Client: The target is the bacterial flagellar protein FliT.

Target sequence: MERERQQQQLYALVKEMNEALDRKRWRRLPGLHQQVMRVFHDYAAWETDATALREVKDTLHAAFEVLIARRTQRAEELKARMDQHQQNQEGMLAYSMVNLISEKA

Starting minibinder: SDPQVRYELRVGDENLTPENLASPEAISRLLKILYKFREDNPEPPPKYEAIAKLADEVIDFLLLVKYLQPFP

Backbone model:
């Protein structure tokens, strides 16, 4: 009874994480991730059925692999934008600003 | 400074490389650099507005990388 409830809570949180990525609400993800970890820790502390525990772990592991792959797509987008700045006059300006900050002064 | 600036991303001495994104320590160093840049330029003049926005987006991304980790 409590098993099904906590499992559904975990899967609903993962669904919310995917929705946050779909809507580009990046700032929600750290809190949702923390909630998944907390709920899973509480679930794993009392779950004595090794098969049930493994199925939940495998499901979460697969879901997080998808989330990480989507994060990688964002990294490629940001890198492309930074490369454009380096190629343009704006890229030279960004270099000048960062270089001035890190110079000994 | 060197007028023949290289191809690398210029966030201080740090880069958005696969190696640095896999390193929590490198992520922390990049965040410190970007936070320092934004603290020193809280109200960017027009010529810095695009770079400041990009810096904020990189900060948000680095925080995402830091806190969204593979499930153990």
């Amino acid at each position: 009874m409590e098993r099904e409830r906590q499992q559904q809570q975990l899967y609903a949180l993962v669904k919310e994480m995917n929705e946050a990525l779909d809507r580009k609400r990046w700032r929600r993800l750290p809190g949702l991730h923390q909630q998944v970890m907390r709920v899973f820790h509480d679930y794993a502390a009392w779950e004595t059925d090794a098969t049930a525990l493994r199925e939940v772990k495998d499901t979460l592991h697969a879901a997080f692999e998808v989330l990480i792959a989507r994060r990688t797509q964002r990294a490629e987008e940001l890198k492309a934008r930074m490369d454009q700045h380096q190629q343009n006059q704006e890229g030279m300006l960004a270099y000048s600003m960062v270089n001035l900050i890190s110079e000994k002064a | 400074s060197d007028p023949q600036v290289r191809y690398e991303l210029r966030v201080g001495d740090e880069n958005l490389t696969p190696e640095n994104l896999a390193s929590p320590e490198a992520i922390s160093r990049l965040l410190k650099i970007l936070y320092k840049f934004r603290e020193d330029n809280p109200e960017p003049p027009p010529k810095y507005e695009a770079i400041a926005k990009l810096a904020d987006e990189v900060i948000d991304f680095l925080l995402l990388v830091k806190y969204l980790q593979p499930f153990p």

Consultant: All structures and binding outcomes here are computed, not measured.

Client: What does K to I at position 36, in binder helix 3, do?

Consultant: Predicted binding stays about the same, so the starting design remains the current lead. The lysine has no steady contact with FliT, and the variant cannot be placed with confidence.

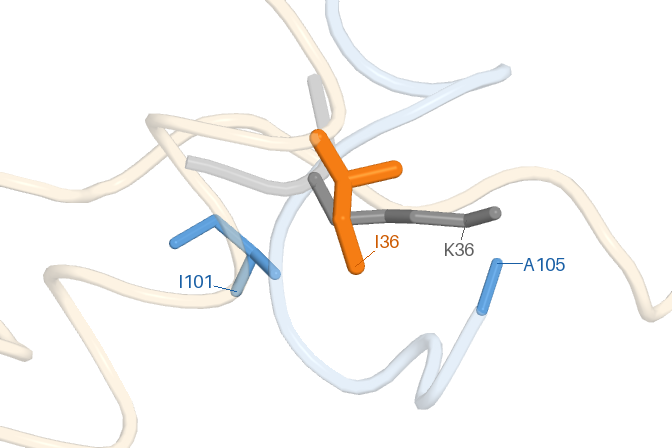
K to I at position 36, with the old side chain gray, the new one orange, and target residues I101 and A105 blue. These views use one predicted model apiece and draw its polar contacts as dashes; the discussion ignores those that don't recur across predictions.

Client: And L to A at position 9, in helix 1, with I to V at position 51, in helix 4?

Consultant: The modelled interaction is essentially unchanged, and neither is kept. Binder L9 rests against target M82, while I51 grazes target H85, A94 and M97. Where the smaller replacements sit is uncertain.

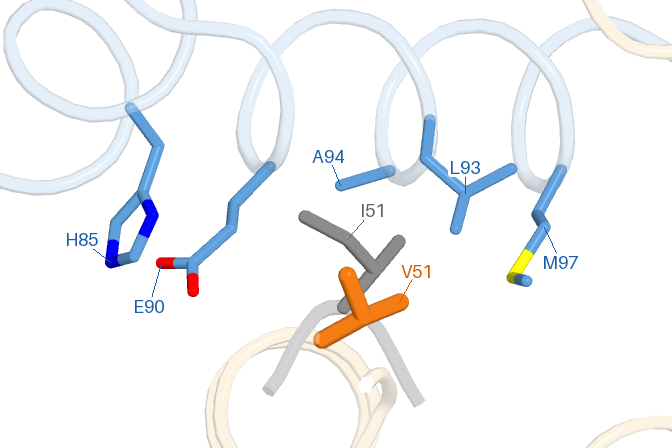
I to V at position 51, with target H85, A94 and M97.

Client: What about the loop mutations K to Y at position 47 and F to L at position 71?

Consultant: Together they are predicted to weaken binding and are dropped. Binder K47 only brushes target L93, whereas F71 nestles among target M37, F40, L60, H61 and F64. Leucine may fill that largely hydrophobic pocket less well, but the new pose is unreliable and neither mutation is isolated.

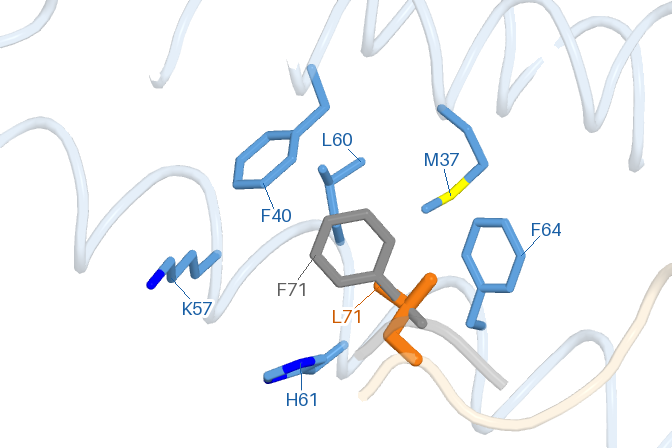
F to L at position 71, with target M37, F40, L60, H61 and F64.

Client: How does F to D at position 61, in helix 4, fare?

Consultant: The modelled interface deteriorates, so phenylalanine stays. Its ring lies against target R71, R74, A75 and L78. The variant's pose is uncertain, but a negative charge near the arginines apparently cannot replace broad nonpolar contact.

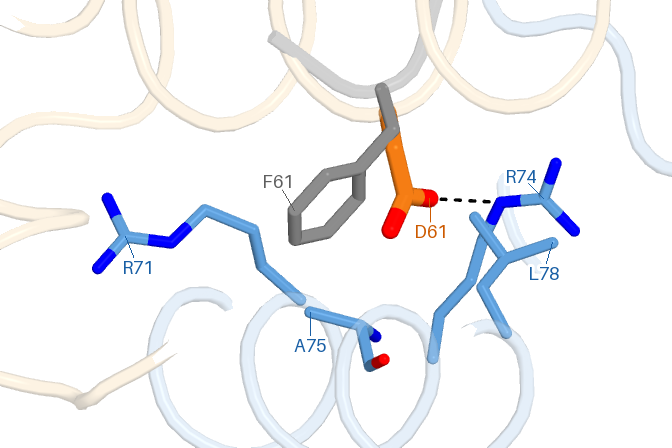
F to D at position 61, with target R71, R74, A75 and L78.

Client: And D to E at position 40, in helix 3?

Consultant: Predicted binding holds level, and the current lead stands. The aspartate has no consistent target partner, and the longer acid yields no trustworthy pose.

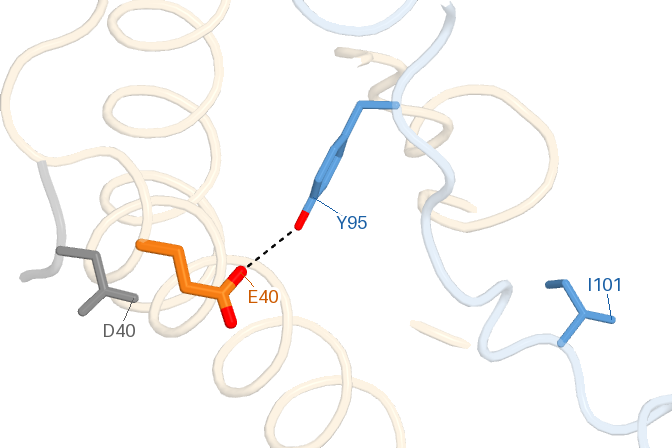
D to E at position 40, with target Y95 and I101.

Client: What happens with E to D at position 57, in helix 4?

Consultant: The modelled interaction hardly changes, and glutamate stays. It forms salt bridges with target R74 and R81. Aspartate keeps the charge, but whether it reaches them is unresolved.

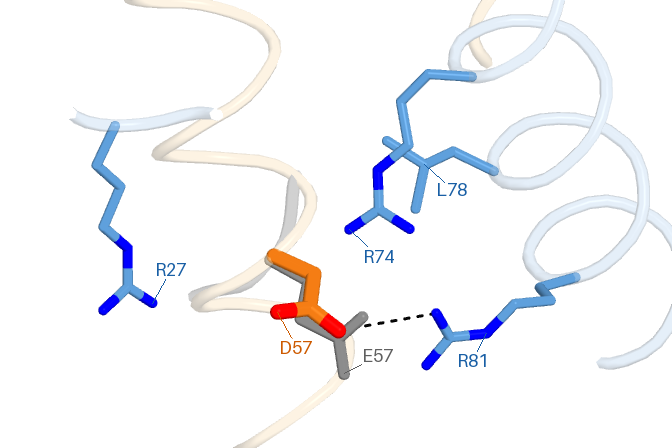
E to D at position 57, with target R74 and R81.

Client: And N to F at position 41, in a loop?

Consultant: There is no clear change in predicted binding, so it is not adopted. Neither residue steadily engages FliT. The pose shifts and binder D60 gains a salt bridge to target R27, without evident benefit.

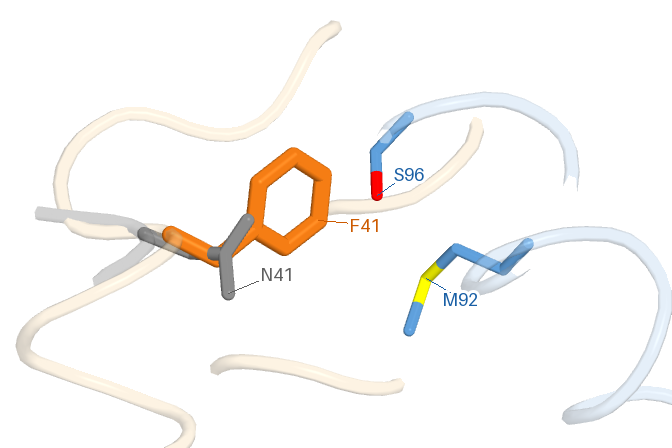
N to F at position 41, with the old binder overlaid on the new pose and target M92 and S96 shown.

Client: What of V to I at position 5, in helix 1, plus D to N at position 40?

Consultant: The modelled interface is about as good as before, and both are set aside. Binder V5 touches target Y95, while D40 has no regular partner. The variant's contacts are too uncertain to interpret.

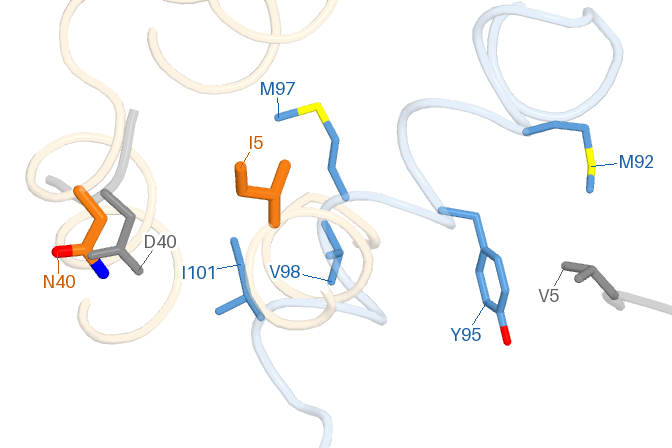
V to I at position 5 and D to N at position 40, overlaid on the earlier pose, with target Y95, M97 and I101.

Client: And R to T at position 10, in helix 1?

Consultant: Predicted binding is similar, so arginine remains. It skims target Q86, whereas threonine makes no lasting contact. In a shifted pose, binder L16 meets target L78 and K79 while binder L54 leaves target H85, perhaps an even trade.

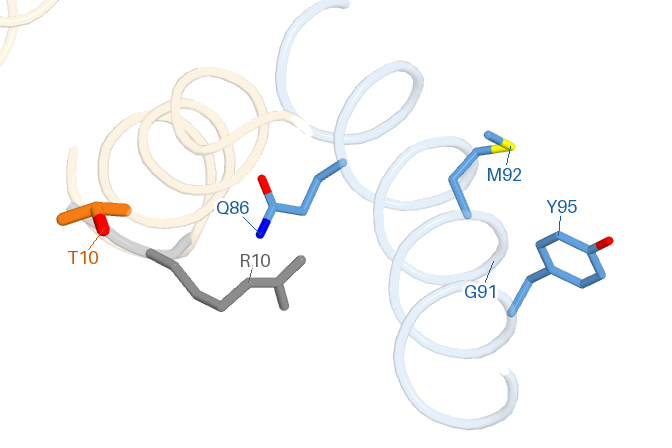
R to T at position 10, with target Q86, M92 and Y95.

Client: What does D to S at position 13, in helix 1, do?

Consultant: It is predicted to strengthen binding, and this variant becomes the current lead. Aspartate has no stable partner, but serine hydrogen-bonds to target D83. A small, neutral hydroxyl plausibly suits that acidic neighbour better than another negative charge. The pose also shifts, adding a backbone hydrogen bond between binder L21 and target R71, so the benefit may not be purely local.

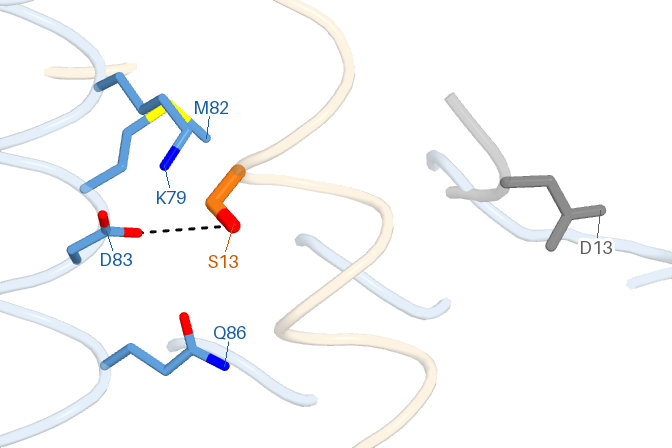
D to S at position 13, with the old binder overlaid on the new pose and target K79, M82, D83 and Q86 shown.

Client: And Y to V at position 7, in the same helix?

Consultant: The modelled interaction gets much weaker, so tyrosine stays. Neither residue holds a target contact, yet the pose moves, and binder Y67 and L68 lose target H33 and L21, respectively. Tyrosine might support the binder's own fold, but its target contacts offer no explanation.

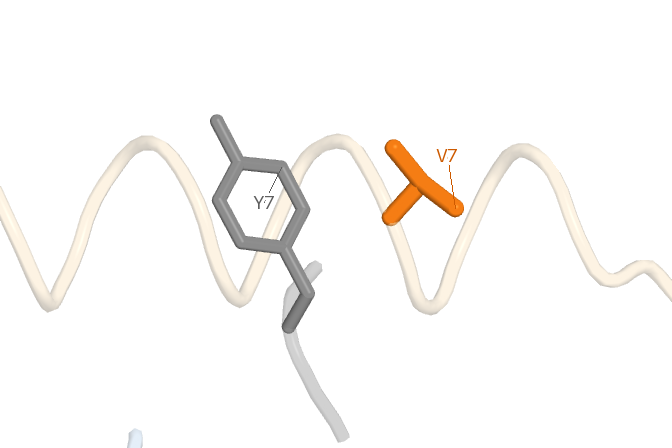
Y to V at position 7, with the old binder overlaid on the new pose and no target residue near enough to draw.

Client: How about A to V at position 55 with L to E at position 63, both in helix 4?

Consultant: The modelled interface improves greatly, and both enter the current lead. Neither original residue steadily contacts FliT, nor does E63, and V55 just brushes target M82. Elsewhere, binder S13 and K47 gain hydrogen bonds with target Q86 and Q89, though binder E57 loses its salt bridge to target R74. These contacts do not readily explain so large a gain, and neither mutation can be credited alone.

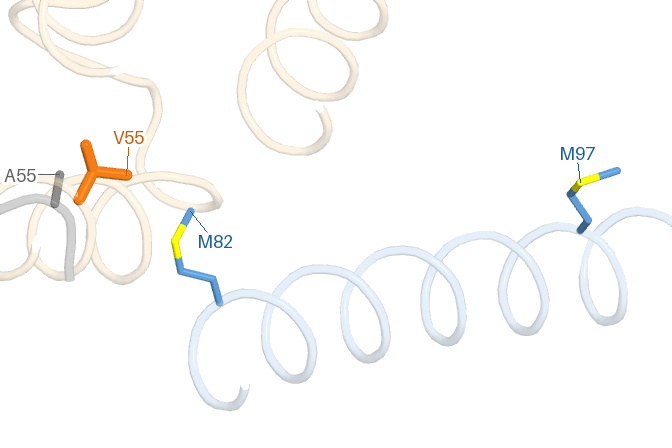
A to V at position 55, with target M82 and M97.

Client: And S to Y at position 13?

Consultant: This is predicted to impair binding severely, so serine is retained. Serine touches target M82 and hydrogen-bonds to Q86. Tyrosine spreads across target K79, M82, D83 and Q86, hydrogen-bonding to D83, but binder R10 loses target Q86 and binder L16 loses target L78. The bulky ring may make its contacts at its neighbours' expense.

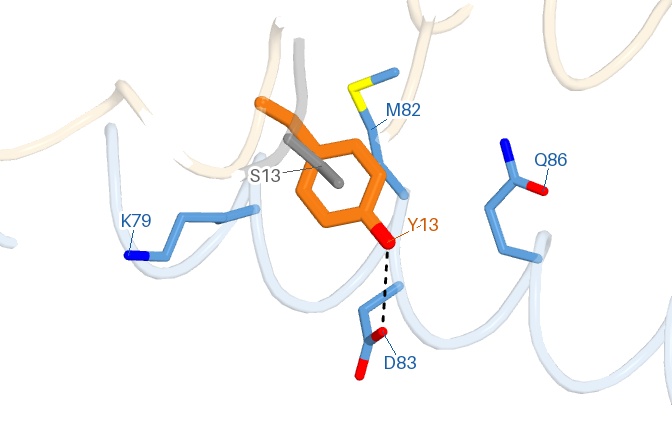
S to Y at position 13, with target K79, M82, D83 and Q86.

Client: What about P to D at position 18, in helix 2?

Consultant: The modelled interface deteriorates sharply, and proline stays. Both residues touch target T72, and aspartate even adds a hydrogen bond to it. However, binder S13 loses target M82 and Q86. Proline's rigidity may help position this part of the binder.

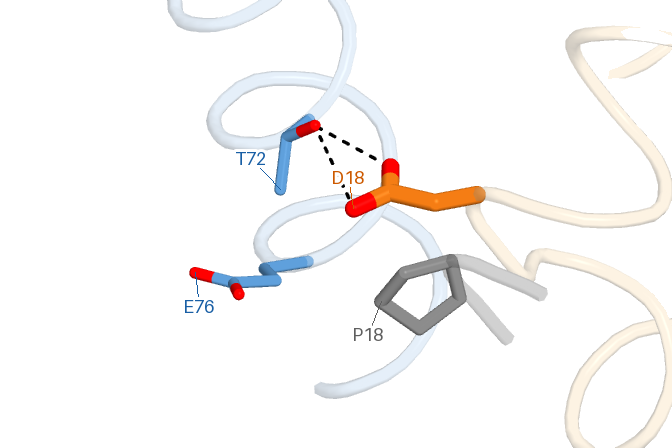
P to D at position 18, with target T72 and E76.

Client: And L to I at position 54, in helix 4?

Consultant: Predicted binding barely moves, so the current lead keeps leucine. Both side chains lie against target R81 and M82, suggesting that a similarly sized hydrophobic residue serves equally well.

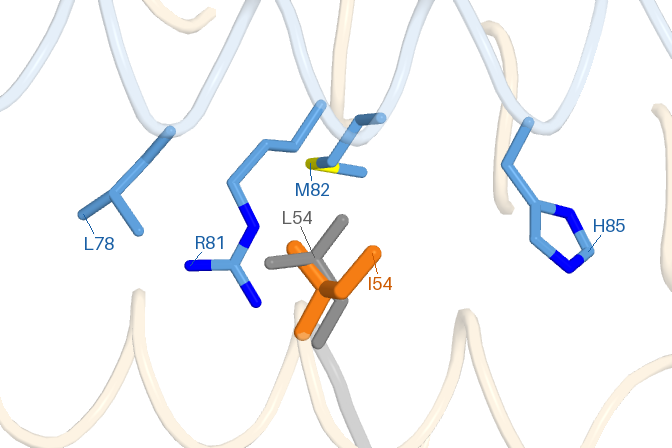
L to I at position 54, with target R81 and M82.

Client: What comes of L to G at position 64, in that helix?

Consultant: The modelled interaction gets stronger, and glycine joins the current lead. Leucine presses against target W26 and R27, whereas glycine only skims that patch. Farther away, binder L9 gains target M82 and H85 and binder R6 gains target Q89, though binder S13 loses target M82 and Q86. Removing bulk may let the binder settle better overall.

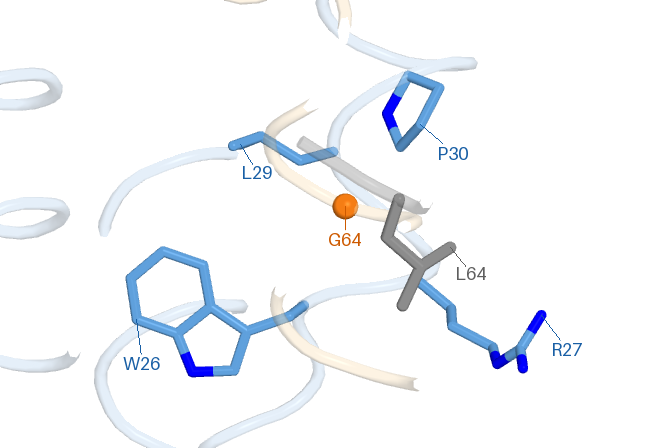
L to G at position 64, with target W26, R27, L29 and P30.

Client: And L to Y at position 54 with F to L at position 71?

Consultant: The pair is predicted to weaken binding and is discarded. Tyrosine keeps leucine's contacts, adds target L78 and H85, and hydrogen-bonds to the L78 backbone. At position 71, leucine loses target F40 and the backbone hydrogen bond with target H61. The pose shifts, and binder S13 releases target D83. Both trials containing L71 fare worse, which casts suspicion on it without isolating it.

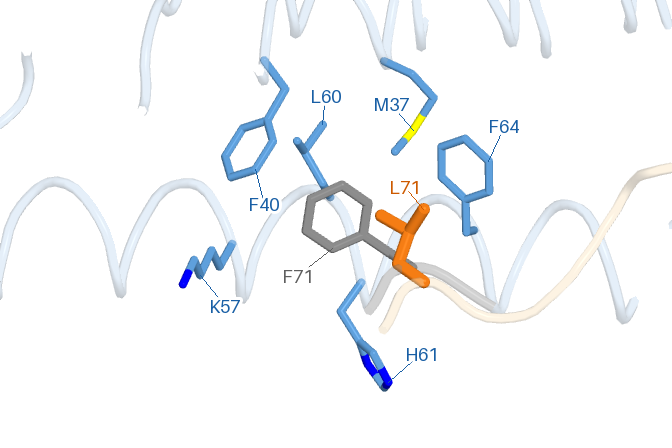
F to L at position 71, with target M37, F40, L60, H61 and F64.

Client: What about L to K at position 54?

Consultant: The modelled interaction becomes far weaker, so leucine stays. Lysine touches target H85 instead of R81 and M82, and in the shifted pose binder E57 loses its salt bridge to target R74. A positive charge probably sits poorly beside target R81, and it sacrifices hydrophobic packing too.

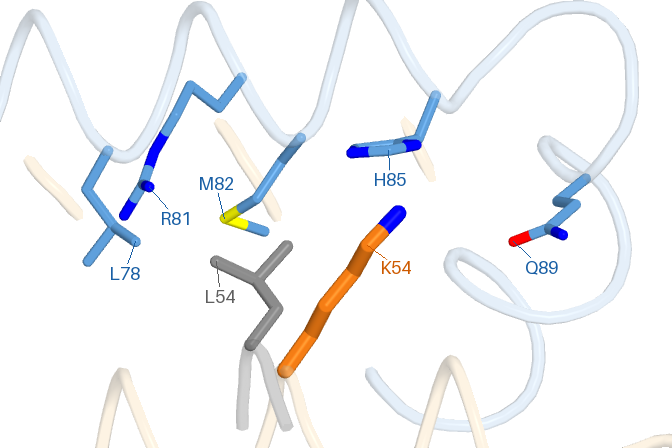
L to K at position 54, with target R81, M82 and H85.

Client: Which design ranks best overall?

Consultant: The one combining D to S at position 13, A to V at position 55, L to E at position 63 and L to G at position 64. Together these are predicted to improve binding greatly over the start, with a confidently modelled interface.

Its sequence: SDPQVRYELRVGSENLTPENLASPEAISRLLKILYKFREDNPEPPPKYEAIAKLVDEVIDFLEGVKYLQPFP

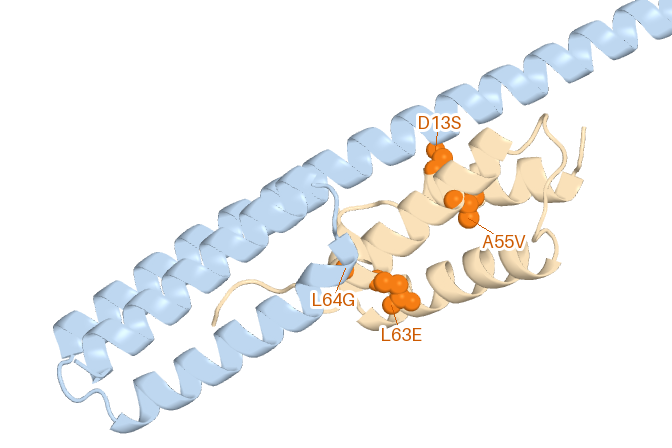
The final complex, with the target pale blue, the binder pale orange, and side chains that differ from the start as orange spheres.

Client: So what does FliT want from a binder?

Consultant: The predictions favor hydrophobic anchors along its helices. Binder position 61 suits an aromatic ring against target W26, R71, R74, A75 and L78, and position 71 probably needs one for the pocket around target F40 and F64. Position 54 takes leucine or isoleucine beside target R81 and M82, and binder L9, V58, V65 and L68 extend the nonpolar surface.

Polar contacts flank these anchors: a small hydroxyl at binder position 13 meets target D83, while the acids E57 and D60 pair with target arginines. The predictions also favor glycine at position 64, the V55 and E63 pair, and keeping binder Y7 and P18. They argue against aspartate at 61, lysine at 54 and a bulky ring at 13, even though that ring adds contacts.